The starting design is a 91-residue minibinder whose four helices all touch its target, a bacterial ADP-ribosylglycohydrolase family protein. Nothing here was measured: structures and binding effects alike are computational predictions.

Target: MEVCYEGSKDRQIDSNKRRACVGPVGWAFDTIEDVLVYAKCSAECTHNHPEGIKGAQATALCVLMGRKGLSKEEIRSEISARFGYNLNFTCDEIRNTYKWGGTCQDTVPQAIVAFLDGNNFEDCIRNAVSIGGDSDTIACITGSIAEAYYGVPEELYVEAFNRLTPHFKNVVTEFEEKFGNNIL

Starting binder: RPFFFFKLLVALYLEDGSDDEDSDALLLASLSNMLMIAAFTGADDDLMKKIIDEAEEIVEKSGNPELEESYEEAKENIKFLEKALAAARRN

Here is the predicted structure of the unmutated complex.
């Protein structure tokens, strides 16, 4: 039996990065069925741990639901029911537990709650960073969902774009001209 | 705005004065996302090449074997998904 614990530390890190990279599935496909199928395929190519697959599916589905305009309560309800996650806690609750030596937590539910607790895009990112642990991965997952739900504030977009190298700017510009608005 | 900017924003915003290795990893993840979307939507070869060229430059300049391995795995994943997508469209 291949269980989560076997090779878990190094594979957990790779799995979290793969979950952060699954956002494109939530944008490229328009149905829950397709999103679930292709998010699973994406996770299975690099590792097939059931919790990694579940995390990838949940992240991509949150992206789909966010861009389709579902409410935060609709997203919370669907994700809890479908994946069995407990999403009925706050960032304040886990932040305090973490500071006092709390146990390891699955990063995907924490990232989703960081989104659910936020009042705008930037607030969601601040929540994700504040949780601790693997905060870069948590923030990337949270940011994927928040971007789909809120959009990125124009001033943050411009600041990030201006920090890119000229070559990277050209790639982004061509990508946006081809896909940015047409996918939505 | 395009979804890939949230990862870029996170890298630039959270890592003010940050470790270059962490920033490189997040920039590479952003390019991999763009490559995946381009592959799923049938982008032309010219755009795909530009994305790949930028990603390879980041990997080369980093000198980090973990980033190189991650990038190679991302490329294999994209090839696998393209095959799966092509098979599904046949039905």
């Amino acid at each position: 039996m291949e269980v989560c614990y076997e090779g878990s530390k190094d594979r957990q890190i790779d799995s979290n990065k793969r979950r952060a990279c699954v956002g494109p599935v939530g944008w490229a496909f328009d149905t829950i069925e397709d999103v679930l199928v292709y998010a699973k395929c994406s996770a299975e190519c690099t590792h097939n741990h059931p919790e990694g697959i579940k995390g990838a599916q949940a992240t991509a589905l949150c992206v789909l639901m966010g861009r389709k305009g579902l409410s935060k309560e609709e997203i919370r309800s669907e994700i809890s029911a479908r994946f069995g996650y407990n999403l009925n806690f706050t960032c304040d609750e886990i932040r305090n537990t973490y500071k006092w030596g709390g146990t390891c937590q699955d990063t995907v539910p924490q990232a989703i709650v960081a989104f659910l607790d936020g009042n705008n895009f930037e607030d969601c990112i601040r929540n994700a960073v504040s949780i601790g642990g693997d905060s870069d991965t948590i923030a990337c997952i949270t940011g994927s969902i928040a971007e789909a739900y809120y959009g990125v504030p124009e001033e943050l977009y411009v600041e990030a774009f201006n920090r890119l190298t000229p070559h990277f700017k050209n790639v982004v510009t061509e990508f946006e001209e081809k896909f940015g608005n047409n996918i939505l | 705005r395009p979804f890939f900017f949230f990862k870029l924003l996170v890298a630039l915003y959270l890592e003010d004065g940050s470790d270059d290795e962490d920033s490189d990893a997040l920039l590479l993840a952003s390019l991999s996302n763009m490559l995946m979307i381009a592959a799923f939507t049938g982008a032309d070869d010219d755009l795909m090449k530009k994305i790949i060229d930028e990603a390879e430059e980041i990997v080369e300049k980093s000198g980090n074997p973990e980033l190189e391995e991650s990038y190679e795995e991302a490329k294999e994943n994209i090839k696998f998904l393209e095959k799966a997508l092509a098979a599904a469209r046949r039905n």

The binder's phenylalanine-rich N-terminus and first helix lie against target Cys140, Glu147 and Tyr157. Its second helix spans target Pro24, Phe168, Phe175 and Phe179, the third runs from target His167 to Lys178, and the fourth rests near target Cys41 and Cys45. Each variant mutates the current lead, initially this design.

The Met34Ser+Leu47Pro+Ser70Phe change is predicted to hurt binding severely, and no reliable pose emerges. Binder Met34 and Leu47 normally cover target Phe175, with Leu47 also reaching Phe179. Serine removes nonpolar surface and proline probably disrupts the third helix, though no single mutation can be blamed.

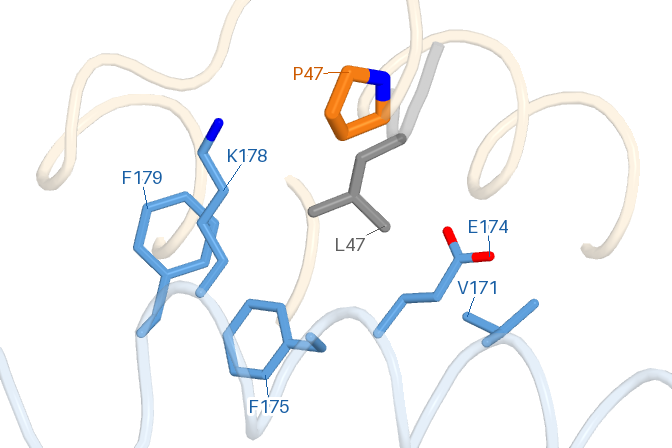
Leu47Pro laid onto the earlier pose, with the old side chain gray, the new one orange, and target residues including Phe175 and Phe179 blue. Here and below, any dashes link polar atoms that lie close in one sampled model; only those that persist from model to model count as bonds in the text.

The Phe3Arg+Ala43Val mutant is expected to bind much as the current lead does. As the pose shifts, binder position 3 trades target Pro24 and Trp27 for Glu176, while position 43 leaves target Phe179. New first-helix contacts may offset these losses.

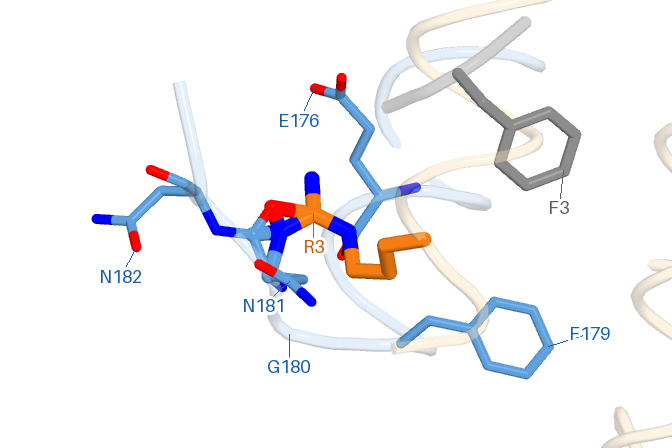
Phe3Arg near target Glu176 and Phe179, with the old binder laid onto the new pose.

Carrying Arg1Pro+Met34Phe+Asp44Trp, the binder is greatly impaired in predicted binding and cannot be placed with confidence. The mutations remove salt bridges to target Glu154 and Lys178 and add bulk beside target Phe175. Lost charge pairing may matter, but the effects are not separated.

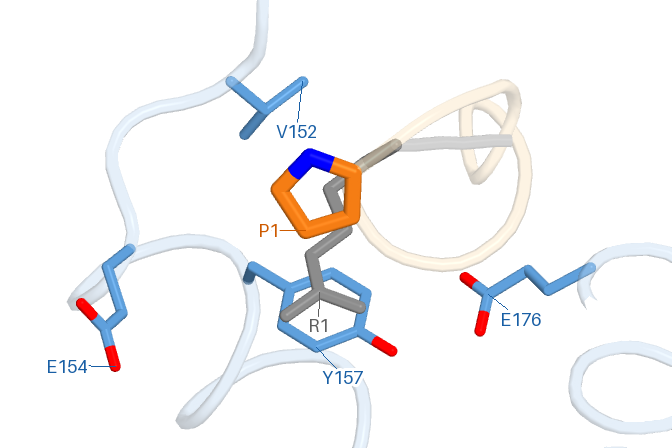
Arg1Pro near target Glu154 and Tyr157.

The Leu47Phe change is computed to be about neutral. The ring meets the same target residues as leucine, Glu174, Phe175, Lys178 and Phe179, while a shifted pose reshuffles the binder's N-terminal contacts. The extra bulk finds no new partner.

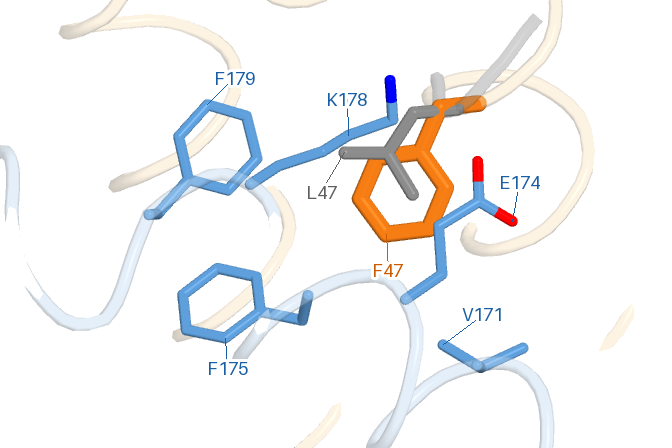
Leu47Phe beside target Phe175, Lys178 and Phe179.

The Asp22Asn+Glu54Ser+Asn77Ser mutant is predicted to bind about as well as the current lead. Binder Asn22 removes a like charge near target Asp136, and the serines keep hydrogen bonds to target His167 and Ser42. They pack less extensively, however, perhaps cancelling any electrostatic relief.

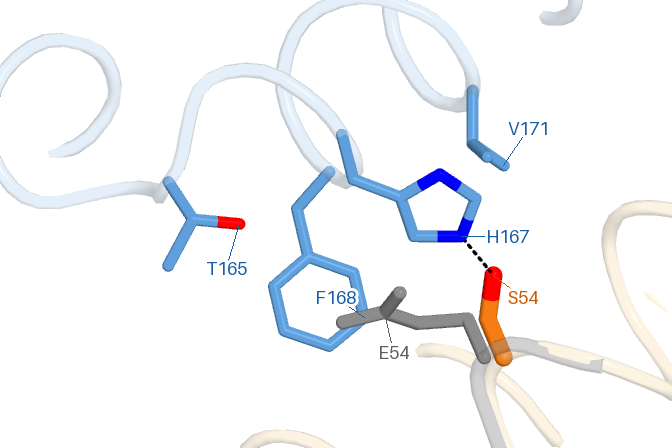
Glu54Ser beside target His167 and Phe168.

With Ile37Phe, the binder is improved in predicted binding. Isoleucine touches target Pro24 and Phe175; in a shifted pose, phenylalanine reaches target Trp27, Ala28, Phe175 and Phe179. A broad ring probably suits this aromatic patch by joining surfaces that the smaller side chain cannot span. This variant becomes the current lead.

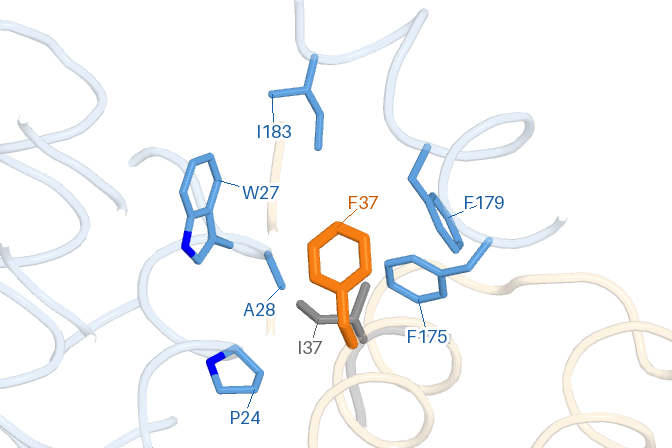
Ile37Phe among target Trp27, Ala28, Phe175 and Phe179.

The Leu28Met+Glu54Tyr mutant is expected to bind less avidly than the current lead. Binder position 28 has no lasting target contact either way. Tyrosine stays against target His167 and Phe168 and adds a hydrogen bond to Thr165, so the contacts do not explain the decline.

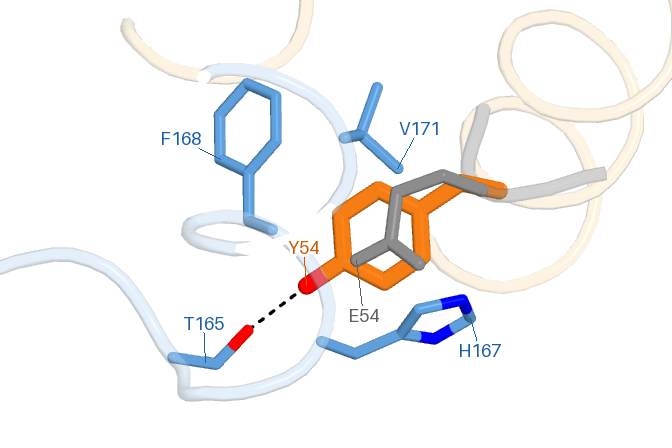
Glu54Tyr beside target Thr165, His167 and Phe168.

The Phe3Arg+Phe40Met+Ser70Leu change is predicted to help binding. Binder position 3 exchanges contact with target Glu176 for a salt bridge to Glu154, packing against Tyr157 and a backbone hydrogen bond to Glu147. Flexible Met40 keeps target Val25, Ala28 and Phe29 and adds Pro24, while position 70 remains marginal. Binder Lys7 and Tyr13 also gain hydrogen bonds. Credit cannot be divided, and all three mutations enter the current lead.

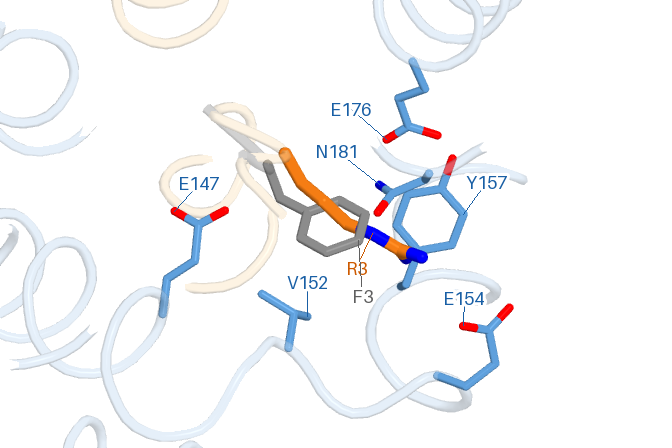
Phe3Arg among target Glu147, Glu154 and Tyr157.

Carrying Lys7Ser+Ser18Tyr+Glu73Lys, the binder is essentially unchanged in modelled binding. Its position 7 loses a hydrogen bond to the backbone of target Ala20, and Lys73 turns a salt bridge with target Arg18 into a like-charge pairing. Tyr18 only grazes the target. The pose shifts, and Ser7 settles against target Phe121, Gly143 and Glu147, possibly compensating.

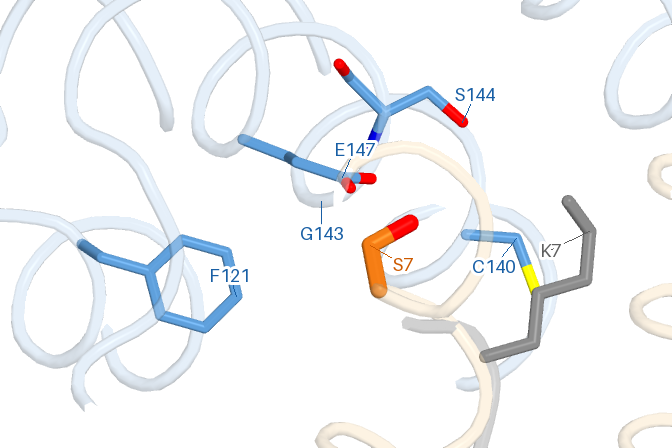
Lys7Ser near target Phe121, Gly143 and Glu147, with the old binder laid onto the new pose.

The Leu26Ala+Ala43Met+Asn77Ala change is about neutral for predicted binding. Methionine extends binder position 43 from target Phe179 to Phe175 and Lys178 as well. Meanwhile Ala77 gives up a hydrogen bond to target Ser42, and Ala26 loses a faint contact with target Cys140. Gains and losses may balance.

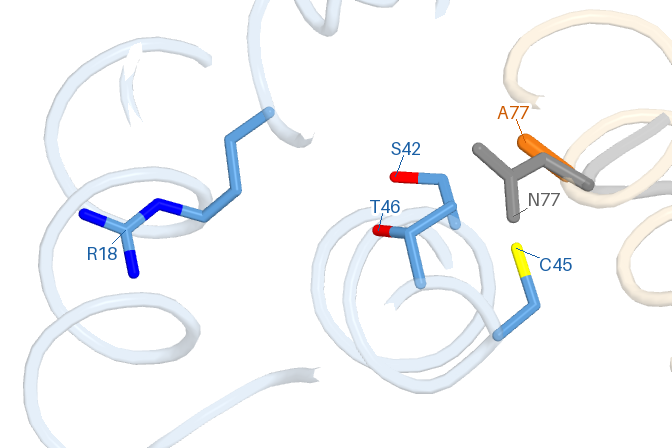
Asn77Ala beside target Ser42 and Cys45.

The Thr41Tyr mutant is expected to bind more weakly than the current lead. Tyrosine presses against target Ala28 and Phe179, which threonine only brushes, but binder Leu8 loses target Ala160 and binder Tyr13 loses its hydrogen bond to target Arg126. Closer local packing seems to carry a distant cost.

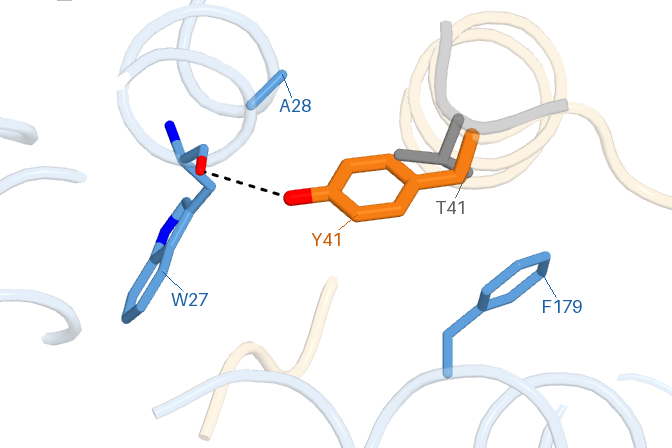
Thr41Tyr beside target Trp27, Ala28 and Phe179.

Carrying Phe6His+Ala43Met, the binder is improved in computed binding. Histidine preserves ring packing against target Gly143 and Ser144, reaches Phe121, and hydrogen-bonds to Glu147, which a phenylalanine side chain cannot do. Binder Met43 again covers target Phe175, Lys178 and Phe179. Either or both may supply the gain, and both join the current lead.

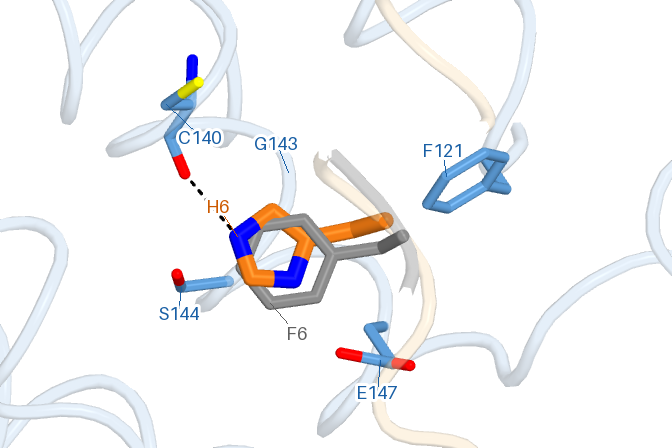
Phe6His among target Phe121, Ser144 and Glu147.

The Phe4Tyr+Asn77Leu change is predicted to hurt binding. Binder Phe4 touches target Pro24, Trp27 and Phe175, and its backbone bonds to Glu147; tyrosine keeps only Trp27 as the pose shifts. Its hydroxyl may fit poorly in this nonpolar setting, although Leu77 also trades a hydrogen bond to target Ser42 for packing.

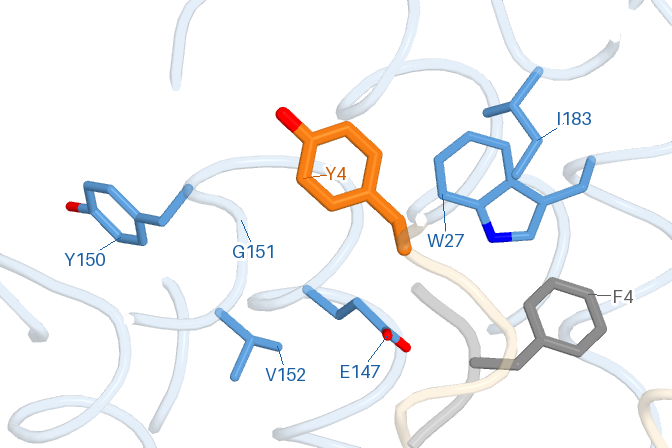
Phe4Tyr near target Trp27 and Glu147, with the old binder laid onto the new pose.

The Leu70Phe mutant is expected to bind much like the current lead. Leucine has no stable target partner, whereas the ring reaches target Cys21. This apparently peripheral contact adds little.

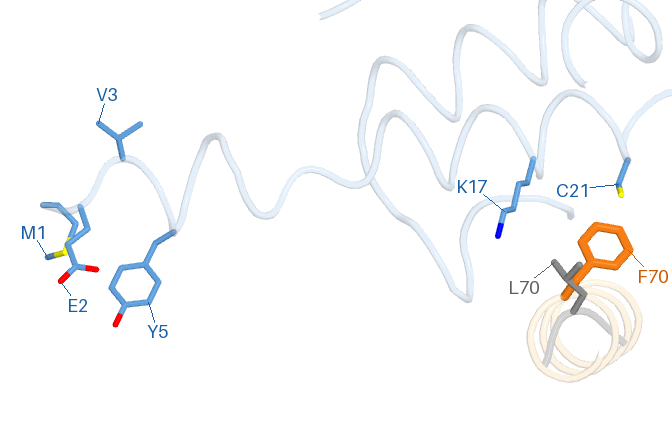
Leu70Phe near target Lys17 and Cys21.

With Met34Ile, the binder is impaired in predicted binding. Both side chains touch target Phe175, yet the binder's first helix loses contacts with target Glu147, Phe121 and Arg126. Isoleucine branches close to the backbone and may fit less readily than pliable methionine, disturbing packing farther away.

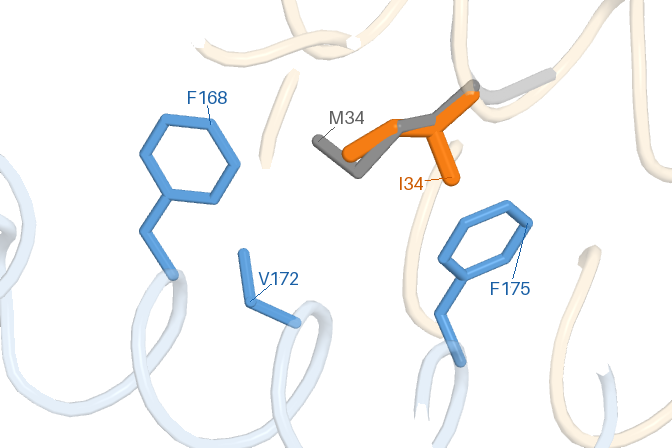
Met34Ile beside target Phe168, Val172 and Phe175.

The His6Phe+Leu26Trp+Leu27His change is computed to weaken binding. Binder position 6 loses its hydrogen bond to target Glu147 and moves toward Tyr157 and Phe161. His27 puts a more polar group against target Phe168, while Trp26 gains target Lys17, Asp136 and Cys140. The result is consistent with a useful role for His6, without isolating it.

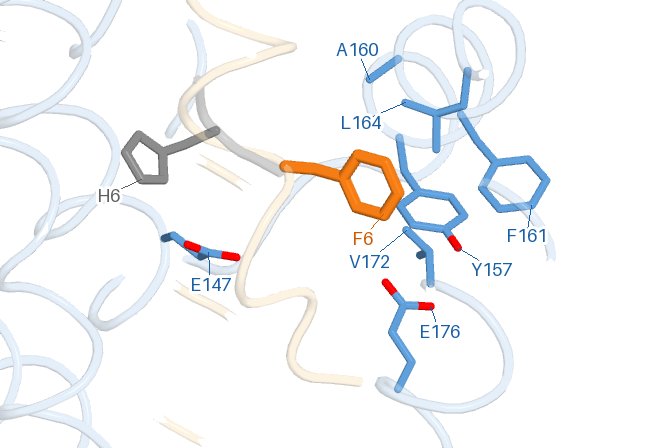
His6Phe with target Glu147, Tyr157 and Phe161.

The Asn33Asp+Asp44Pro+Glu54Leu mutant is predicted to bind more avidly than the current lead. Binder position 33 stays on target Pro24. Pro44, in a loop, replaces the salt bridge to target Lys178 with packing and removes a like charge near Glu174. Leu54 keeps target His167 and Phe168 and adds Val171, plausibly a better match for that largely nonpolar surface. The three mutations are carried forward together.

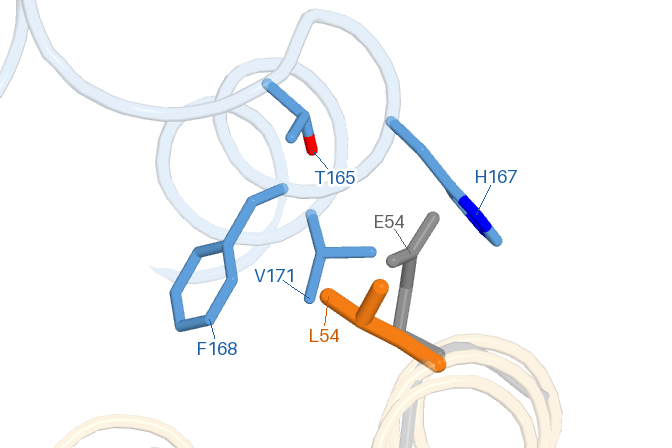
Glu54Leu beside target His167, Phe168 and Val171.

Carrying Leu9Val+Met34Phe, the binder is about unchanged in predicted binding. The shorter Val9 loses target Val152, while Phe34 adds target Val171 and Val172 to Phe175, perhaps an even exchange. Phenylalanine is thus tolerable at binder position 34 in this setting, but neither mutation is kept.

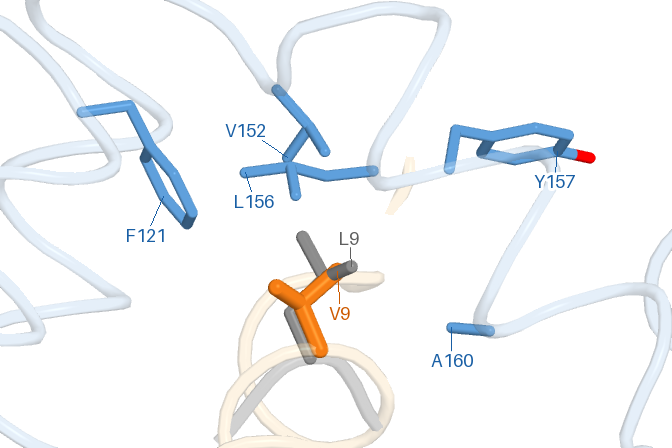
Leu9Val among target Phe121, Val152 and Leu156.

The best design overall carries Phe3Arg+Phe6His+Asn33Asp+Ile37Phe+Phe40Met+Ala43Met+Asp44Pro+Glu54Leu+Ser70Leu. It is predicted to bind far better than the start, with a confidently modelled interface.

Final binder: RPRFFHKLLVALYLEDGSDDEDSDALLLASLSDMLMFAAMTGMPDDLMKKIIDLAEEIVEKSGNPELEELYEEAKENIKFLEKALAAARRN

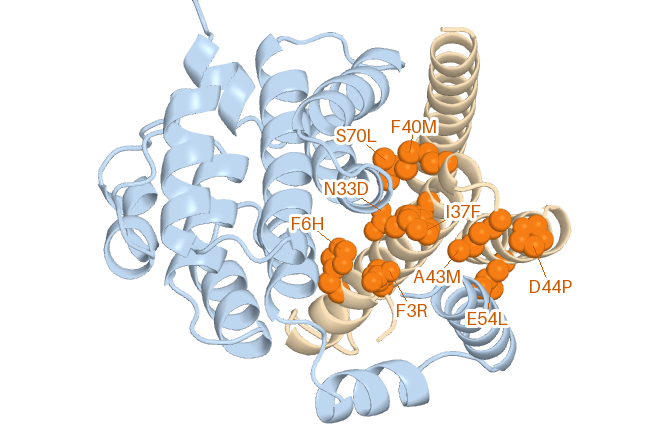
The final complex, with the target pale blue, the binder pale orange and the side chains that differ from the start as orange spheres.

The predictions favor a binder that covers the target's aromatic patch of Trp27, Phe175 and Phe179 with nonpolar side chains. Phenylalanine at binder position 37 is the one gain shown in isolation. Around it sit Phe4, methionines at 34, 40 and 43, and leucine or phenylalanine at 47. On the evidence of combined mutations, they also favor a hydrogen-bonding ring at position 6 facing target Glu147, leucine at 54 beside target Phe168 and Val171, and proline in the loop at 44. Binder Arg3 ends up against target Trp27 and Phe179, so its earlier salt bridge should not be counted on.

The predictions argue against isoleucine at binder position 34 and tyrosine at 41 and, less certainly, against tyrosine at 4 or 54 and proline within the helix at 47. Extra bulk at 70 offers little, and any new contact should be weighed against what the first helix loses in return.